Side-chain changes in a minibinder against a bacterial four helix bundle protein

The target is a four helix bundle protein from bacteria.

Target sequence: MDKPHKSLETWQQSMLLVKMVYQMTAQFSREEVYGLSSQMRRAAVSIPSNIAEGVARGTSREYLRFLNIARGSLSELDTQVEISAMLAYVQADCCLFGQVDKVGKLLSGLHRKIAKKVHDDE

Starting binder sequence: SHLTPDEQDDALGAKYREKMAALVRHPAEEAAKEGPSRAEKAAAEAEWNRQMAEITSIFSQFLFVFFNN

Predicted starting complex, target first:
Amino acid sequence: MDKPHKSLETWQQSMLLVKMVYQMTAQFSREEVYGLSSQMRRAAVSIPSNIAEGVARGTSREYLRFLNIARGSLSELDTQVEISAMLAYVQADCCLFGQVDKVGKLLSGLHRKIAKKVHDDE
Amino acid sequence: SHLTPDEQDDALGAKYREKMAALVRHPAEEAAKEGPSRAEKAAAEAEWNRQMAEITSIFSQFLFVFFNN
């Protein structure tokens, strides 16, 4: 509930999303999923990595920039999960959809909070 | 040690990246196993939680510096 809580929660949930993507893509058939599995894992890892990089840069403006990159990575992953469901590599009711949505809501809230902080610091 | 604040941040960032790389390898290896036992699944979960606690500690240090500077 303090200033860092939203950042920590968003990062934690994005780490859970990474775990889920790695677990799910490990079940993909090698002959049907080469490349897609790698792309999904890369997009997933990019999310918490950019959150941490943005925080480590030390300014709210840099943090906002890296949060935008994280949001782009989540959008890419969202599309890849949809493709995986269309190709029947995952079930349409797969828990990945719920976790993507949850991280998306958390990232949007965090982005708004940091954007306000950038405006207030100027 | 007598590291400057910038050198401490660089070292912490490198440690974070190292722990992230190690963390993501484990669940893929366990999930790829054909028919893992209940004990193997439990061991993989415990290792994830252990590594997760380490990287969470590092990220919390990032947050402390950011929100107190």

All structures and binding outcomes here come from computation, and none is measured.

1. I55E is predicted to render the binder less sticky toward the target. Binder I55, on helix 2, rests against target W11. Glutamate still reaches that ring, but the pose shifts, and binder T56, F59 and F62 lose touch with target W11, I51 and A52, respectively. A charge is probably a poor partner for this nonpolar surface. The template, meaning the best design so far, remains the starting sequence.

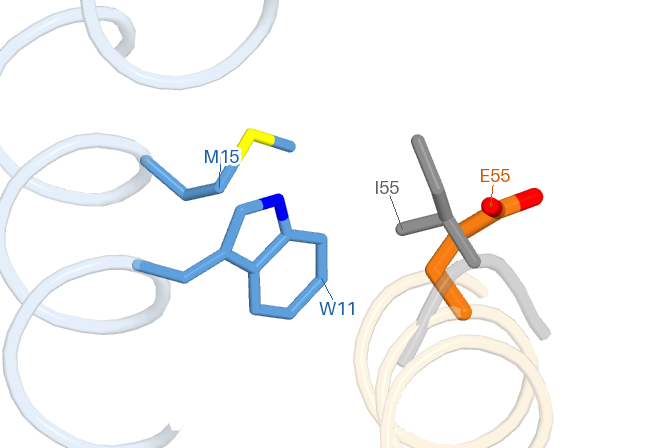
I55E beside target W11 and M15, with the old side chain gray, the new one orange and target residues blue. Here and below, any dashes link polar atoms that lie close in one sampled model; the discussion ignores those that don't recur across predictions.

2. For L63V, the model reports essentially unaltered binding. Binder L63, on helix 2, lies against target P4, S7, L8 and V55, while the shorter valine reaches only P4 and S7. Binder F59 picks up target S7, and binder F67 leaves target K3. Some trimming seems tolerable here, but the template keeps leucine.

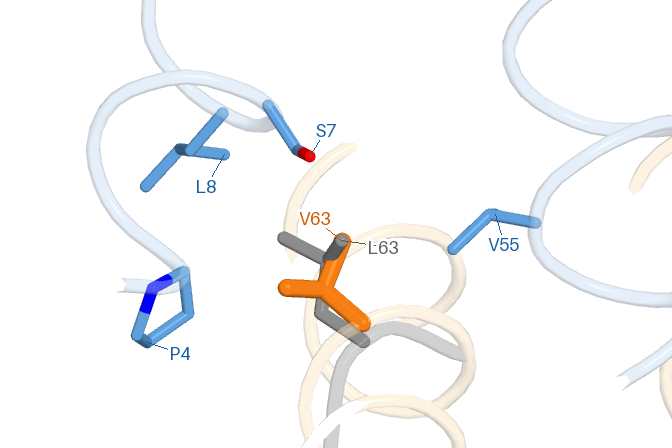
L63V with target P4, S7, L8 and V55.

3. In this model, A31Y appears to leave the binder no better or worse at binding. Binder A31, on helix 1, touches target Q23, and tyrosine adds a hydrogen bond to the same residue. Such a bond may do little more than replace bonds to water. The change is not kept.

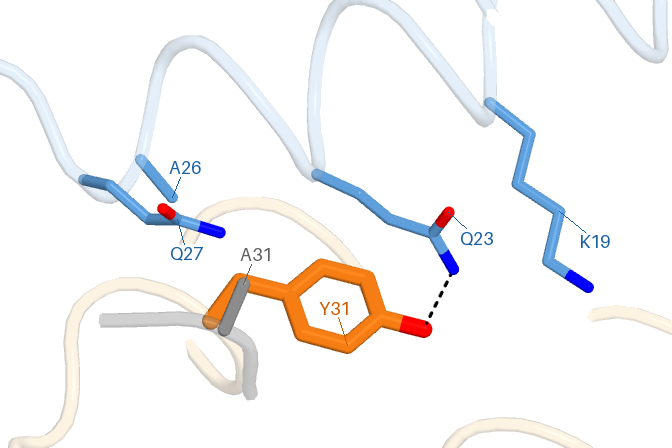
A31Y with target K19, Q23, A26 and Q27.

4. When E45Q is introduced into the template, predicted binding is essentially unchanged. Binder E45, on helix 2, forms a salt bridge with target K19, which becomes a hydrogen bond with neutral glutamine. The charge pairing therefore seems to add little. The template stays as it is.

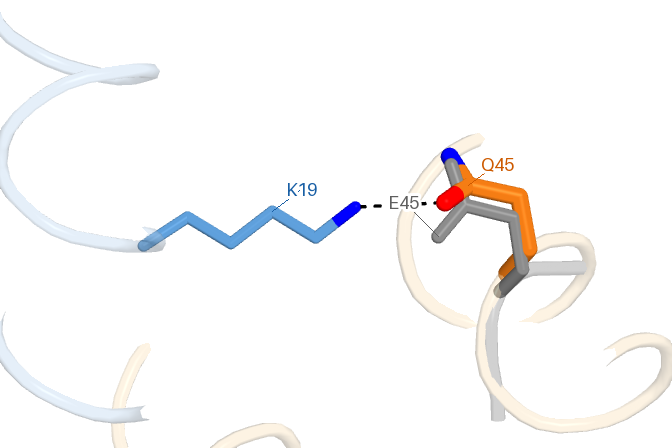
E45Q with target K19.

5. With L63F and F66I, the computed affinity falls sharply. Binder F66, near the end of helix 2, contacts target V55, G58, T59, S60, Y63 and K117, whereas isoleucine only grazes V55. Phenylalanine at binder position 63 keeps target S7 and V55 but trades P4 and L8 for H5, and binder F62 loses target A52. The vacated patch around position 66 is a plausible cause, though this mutant cannot separate the changes. Both are dropped.

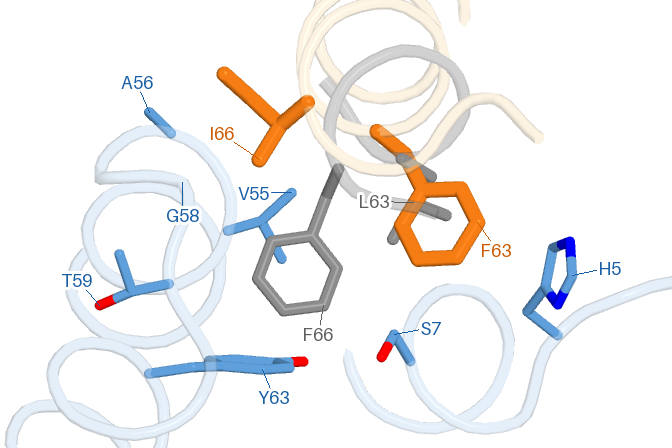
F66I and L63F with target H5, S7, V55, G58, T59 and Y63.

6. Together, E45L and F59L are predicted to make the binder far less sticky. In the template, binder F59 extends from helix 2 into a nonpolar patch formed by target L8, W11, I51, A52 and V55, while binder E45 pairs with target K19. The mutant cannot be placed reliably on the target, so its contacts are unknown. Leucine may underfill the patch, but a role for E45L cannot be excluded. Neither change is kept.

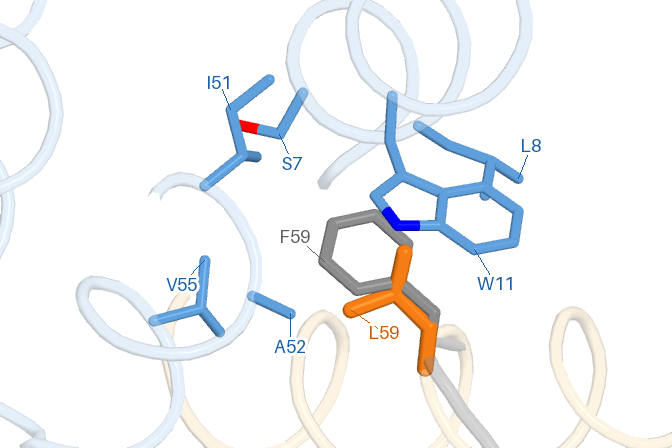
F59L with target L8, W11, I51, A52 and V55.

7. The model's output for F59W is greatly impaired binding. Again there is no dependable bound structure to inspect, but this time position 59 alone is responsible. Tryptophan is aromatic too, yet may be too bulky for the space between target L8, W11 and V55. Read alongside the previous mutant, this suggests a site closely matched to phenylalanine, which the template retains.

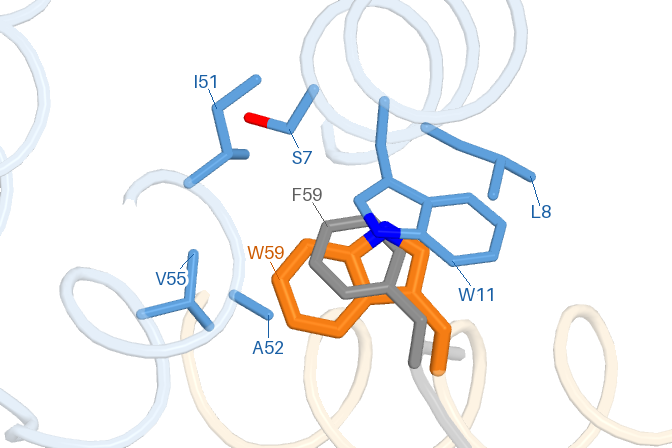
F59W with target L8, W11, I51, A52 and V55.

8. As modelled, E45H leaves the binder neither better nor worse at binding. Histidine only brushes target K19, where glutamate makes a salt bridge. Giving up that interaction at no evident cost supports the idea that it contributes little, perhaps because water competes for both charges. The template is unchanged.

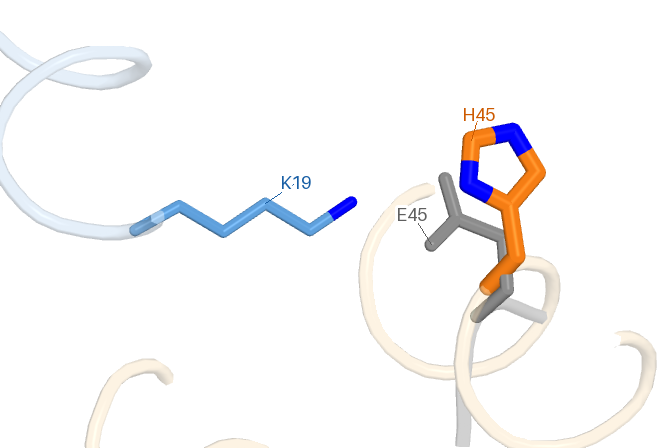
E45H with target K19.

9. When I55Y and L63I enter the template, predicted binding is severely weakened. Binder I55 normally meets target W11, and binder L63 meets target P4, S7, L8 and V55, but the mutant has no trustworthy pose to compare. A bulky tyrosine or the different branching of isoleucine could disturb how helix 2 seats. The cause is unresolved, and both changes are discarded.

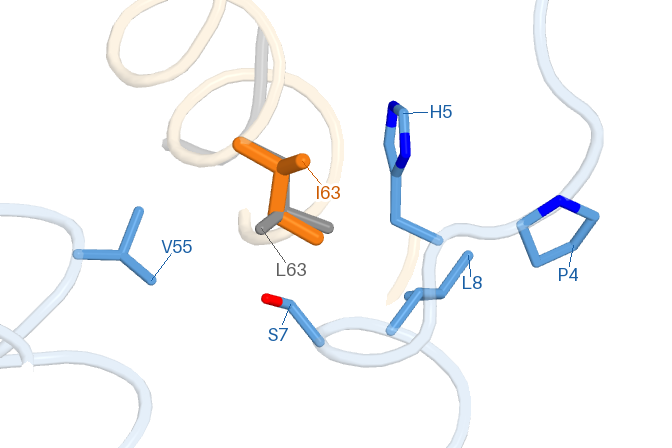
L63I with target P4, H5, S7, L8 and V55.

10. With I55S, the predicted affinity falls. Serine still touches target W11, and binder M52 gains target Q12, so the contacts alone do not explain the loss. A small polar side chain probably covers the tryptophan less well than isoleucine does. As with I55E, the result points to a nonpolar preference, and I55 stays.

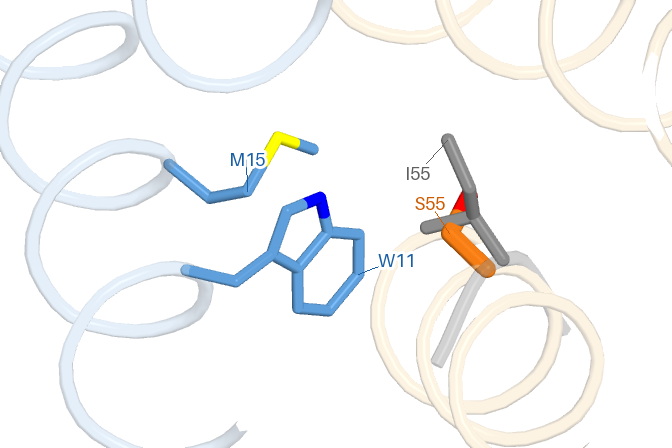
I55S with target W11 and M15.

11. Y16L and T56M render the modelled binder much less sticky. Binder Y16, on helix 1, lies against target W11 and A52 and hydrogen bonds to W11 and the backbone of P48. Leucine's side chain cannot make these bonds and scarcely reaches A52. On helix 2, methionine at 56 keeps target W11 and adds Q12. Binder V24 and F67 gain target V18 and I114, while binder F59 and F62 lose target I51 and A52. Losing the tyrosine is a likely cause, although it is not tested alone. The template keeps both original residues.

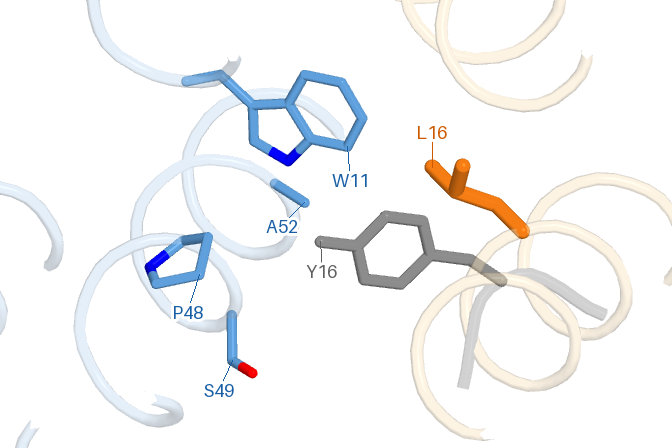
Y16L with target W11, P48, S49 and A52.

12. For F62Y with F66K, the model returns impaired binding. At position 62 on binder helix 2, tyrosine contacts target A56 instead of A52. Lysine at 66 touches target V55 and A56 and hydrogen bonds to the A56 backbone, but gives up G58, T59, S60, Y63 and K117. The new bond may not repay the lost packing, though either change could contribute. Neither is carried forward.

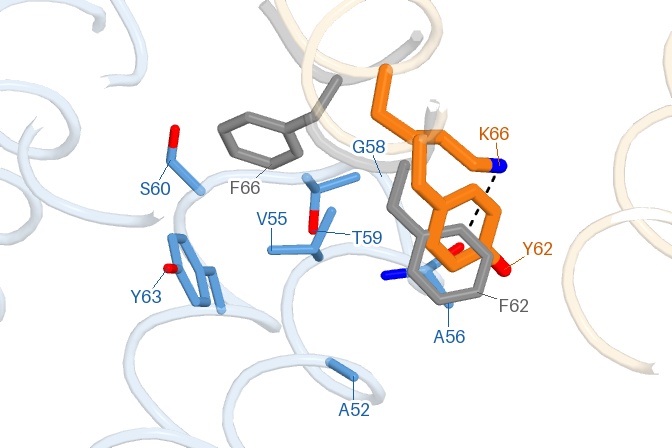
F66K and F62Y with target A52, V55, A56, G58, T59 and Y63.

13. In this model, A31R appears to leave binding about as it is. Arginine loses alanine's contact with target Q23 and finds no lasting partner, and binder F66 slips away from target K117. Since tyrosine is also neutral here, position 31 seems peripheral. The template keeps alanine.

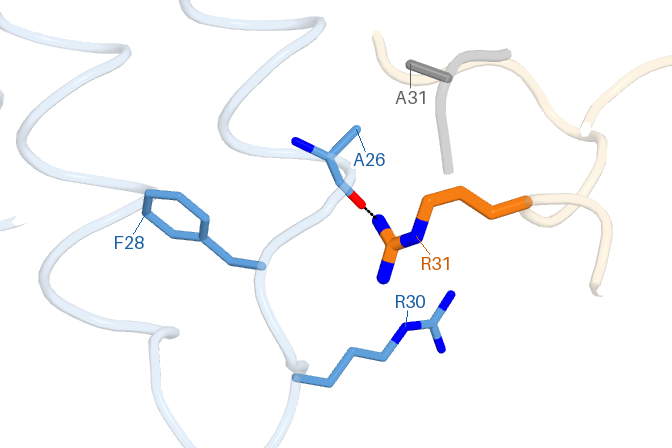
A31R with target A26, F28 and R30, the old binder laid onto the new pose.

14. When E45R and F62M are introduced into the template, predicted binding improves. Arginine gives up the salt bridge to target K19 and has no stable contact, while methionine keeps target A52 and extends to A56. Binder R17, on helix 1, now forms a salt bridge with target E53, and target K117 passes from binder F66 to F67. Flexible methionine may fit well over the small alanines, but neither change is tested alone. This mutant becomes the template.

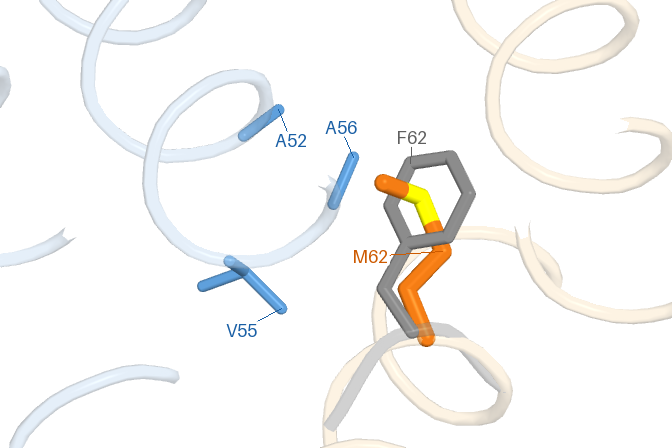
F62M with target A52, V55 and A56.

15. With D9L, the computed affinity rises. Binder D9, on helix 1, has no consistent contact with the target, whereas leucine settles against target A56, which binder M62 also touches. Replacing a charge with a nonpolar side chain probably extends this hydrophobic patch. D9L joins the template.

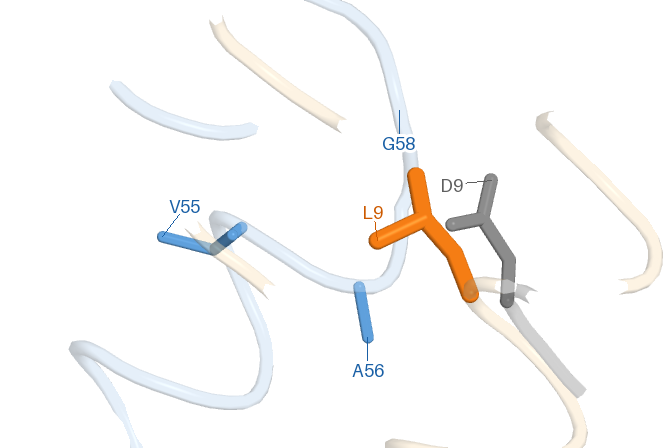
D9L with target V55, A56 and G58.

16. P27L is predicted to make the binder stickier. Proline, on binder helix 1, just skims target Y22, while leucine nestles against V18, K19 and Y22. Binder I55 also gains target M15, although binder M20 and V24 lose target V45 and Y22. The added packing probably outweighs those losses, and removing a proline may also steady the helix. P27L is carried forward.

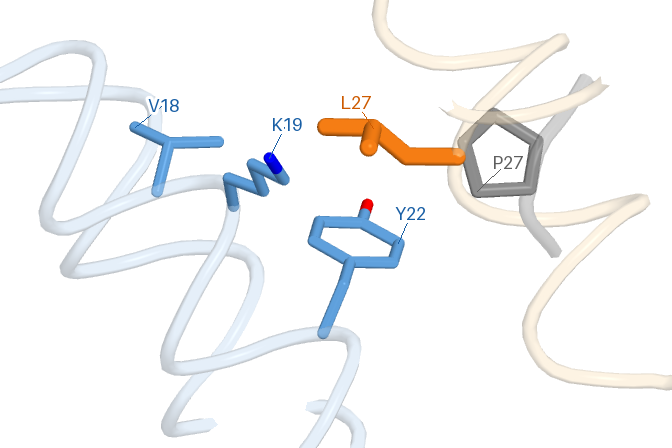
P27L with target V18, K19 and Y22.

17. The model's output for G35N with I55L is essentially unaltered binding. Binder position 35 lies in a loop, where neither glycine nor asparagine engages the target. Leucine at 55 contacts target W11 and M15, as isoleucine does. Binder W48 gains target M15, and binder M20 loses target P48. The template takes neither change.

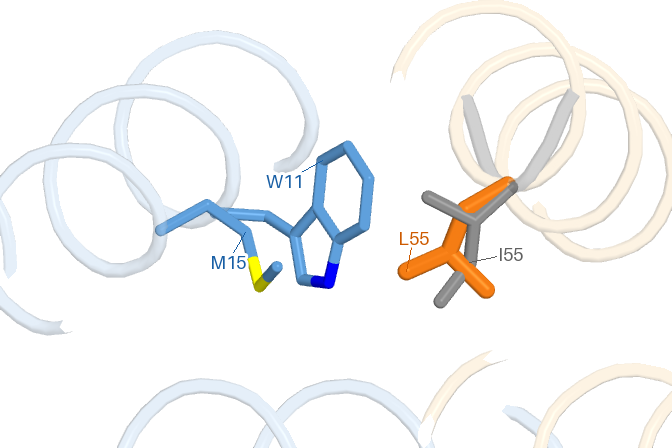
I55L with target W11 and M15.

18. When I55L alone is placed in the template, modelled binding is left much the same. Contacts with target W11 and M15 persist, and binder W48 again gains M15. The position seems to accept either aliphatic side chain, and comparison with the previous mutant suggests that G35N has little effect. Isoleucine stays.

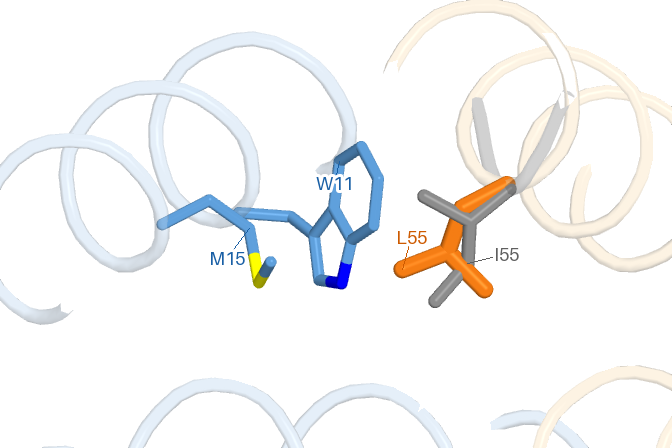
I55L alone with target W11 and M15.

19. With F66L, the predicted affinity stays about where it is. Leucine keeps target V55, G58, T59 and Y63, losing only S60, and binder F67 gains target Y63. An aromatic ring thus seems unnecessary if the side chain still covers this patch, which isoleucine and lysine largely fail to do in their double mutants. The template keeps F66.

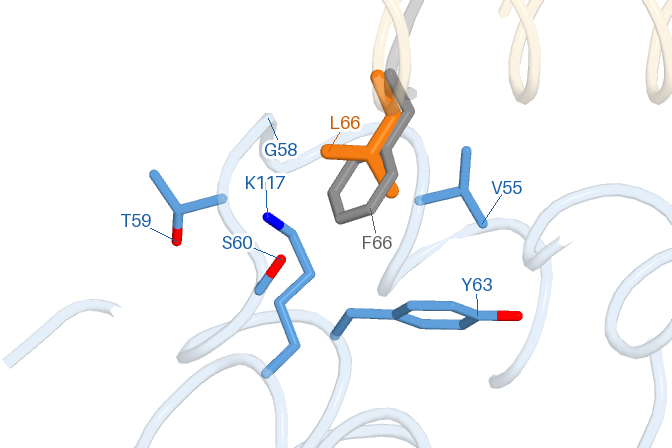
F66L with target V55, G58, T59, S60, Y63 and K117.

The best design overall is mutant 16, which carries D9L, P27L, E45R and F62M. It is predicted to bind far better than the starting design, and its interface is modelled with confidence.

Final binder sequence: SHLTPDEQLDALGAKYREKMAALVRHLAEEAAKEGPSRAEKAAARAEWNRQMAEITSIFSQMLFVFFNN

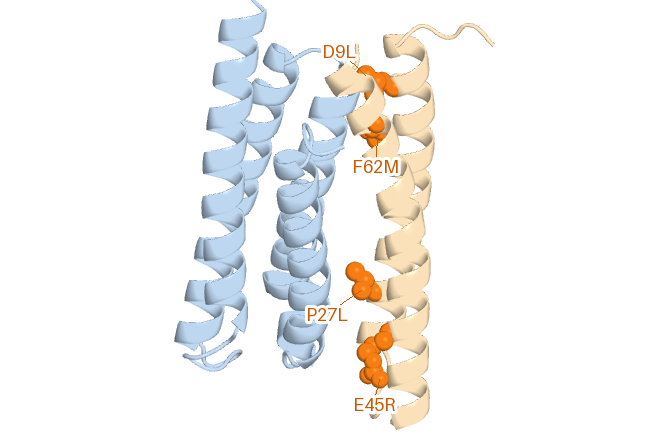
The final complex, with the target pale blue, the binder pale orange and the side chains that differ from the start as orange spheres.

For this target, the predictions favor a mostly nonpolar, closely fitted binding face. At its center they favor phenylalanine at binder position 59, against target L8, W11, I51, A52 and V55, and isoleucine or leucine at binder position 55, against target W11 and M15. Binder Y16, with its hydrogen bonds to target W11 and the P48 backbone, also looks worth keeping, on the evidence of a double mutant. Farther along helix 2, binder position 63 accepts leucine or valine, and position 66 accepts phenylalanine or leucine.

Around that center, the predictions favor leucine at binder position 9, to cover target A56, and at position 27, to meet target V18, K19 and Y22. Binder M62 and R45 are favored as a pair. Binder positions 31 and 35 and the salt bridge to target K19 appear to matter little. The predictions argue against tryptophan at binder position 59 and glutamate or serine at 55 and, less certainly, against shrinking 59, enlarging 55 or uncovering the target surface beneath 66.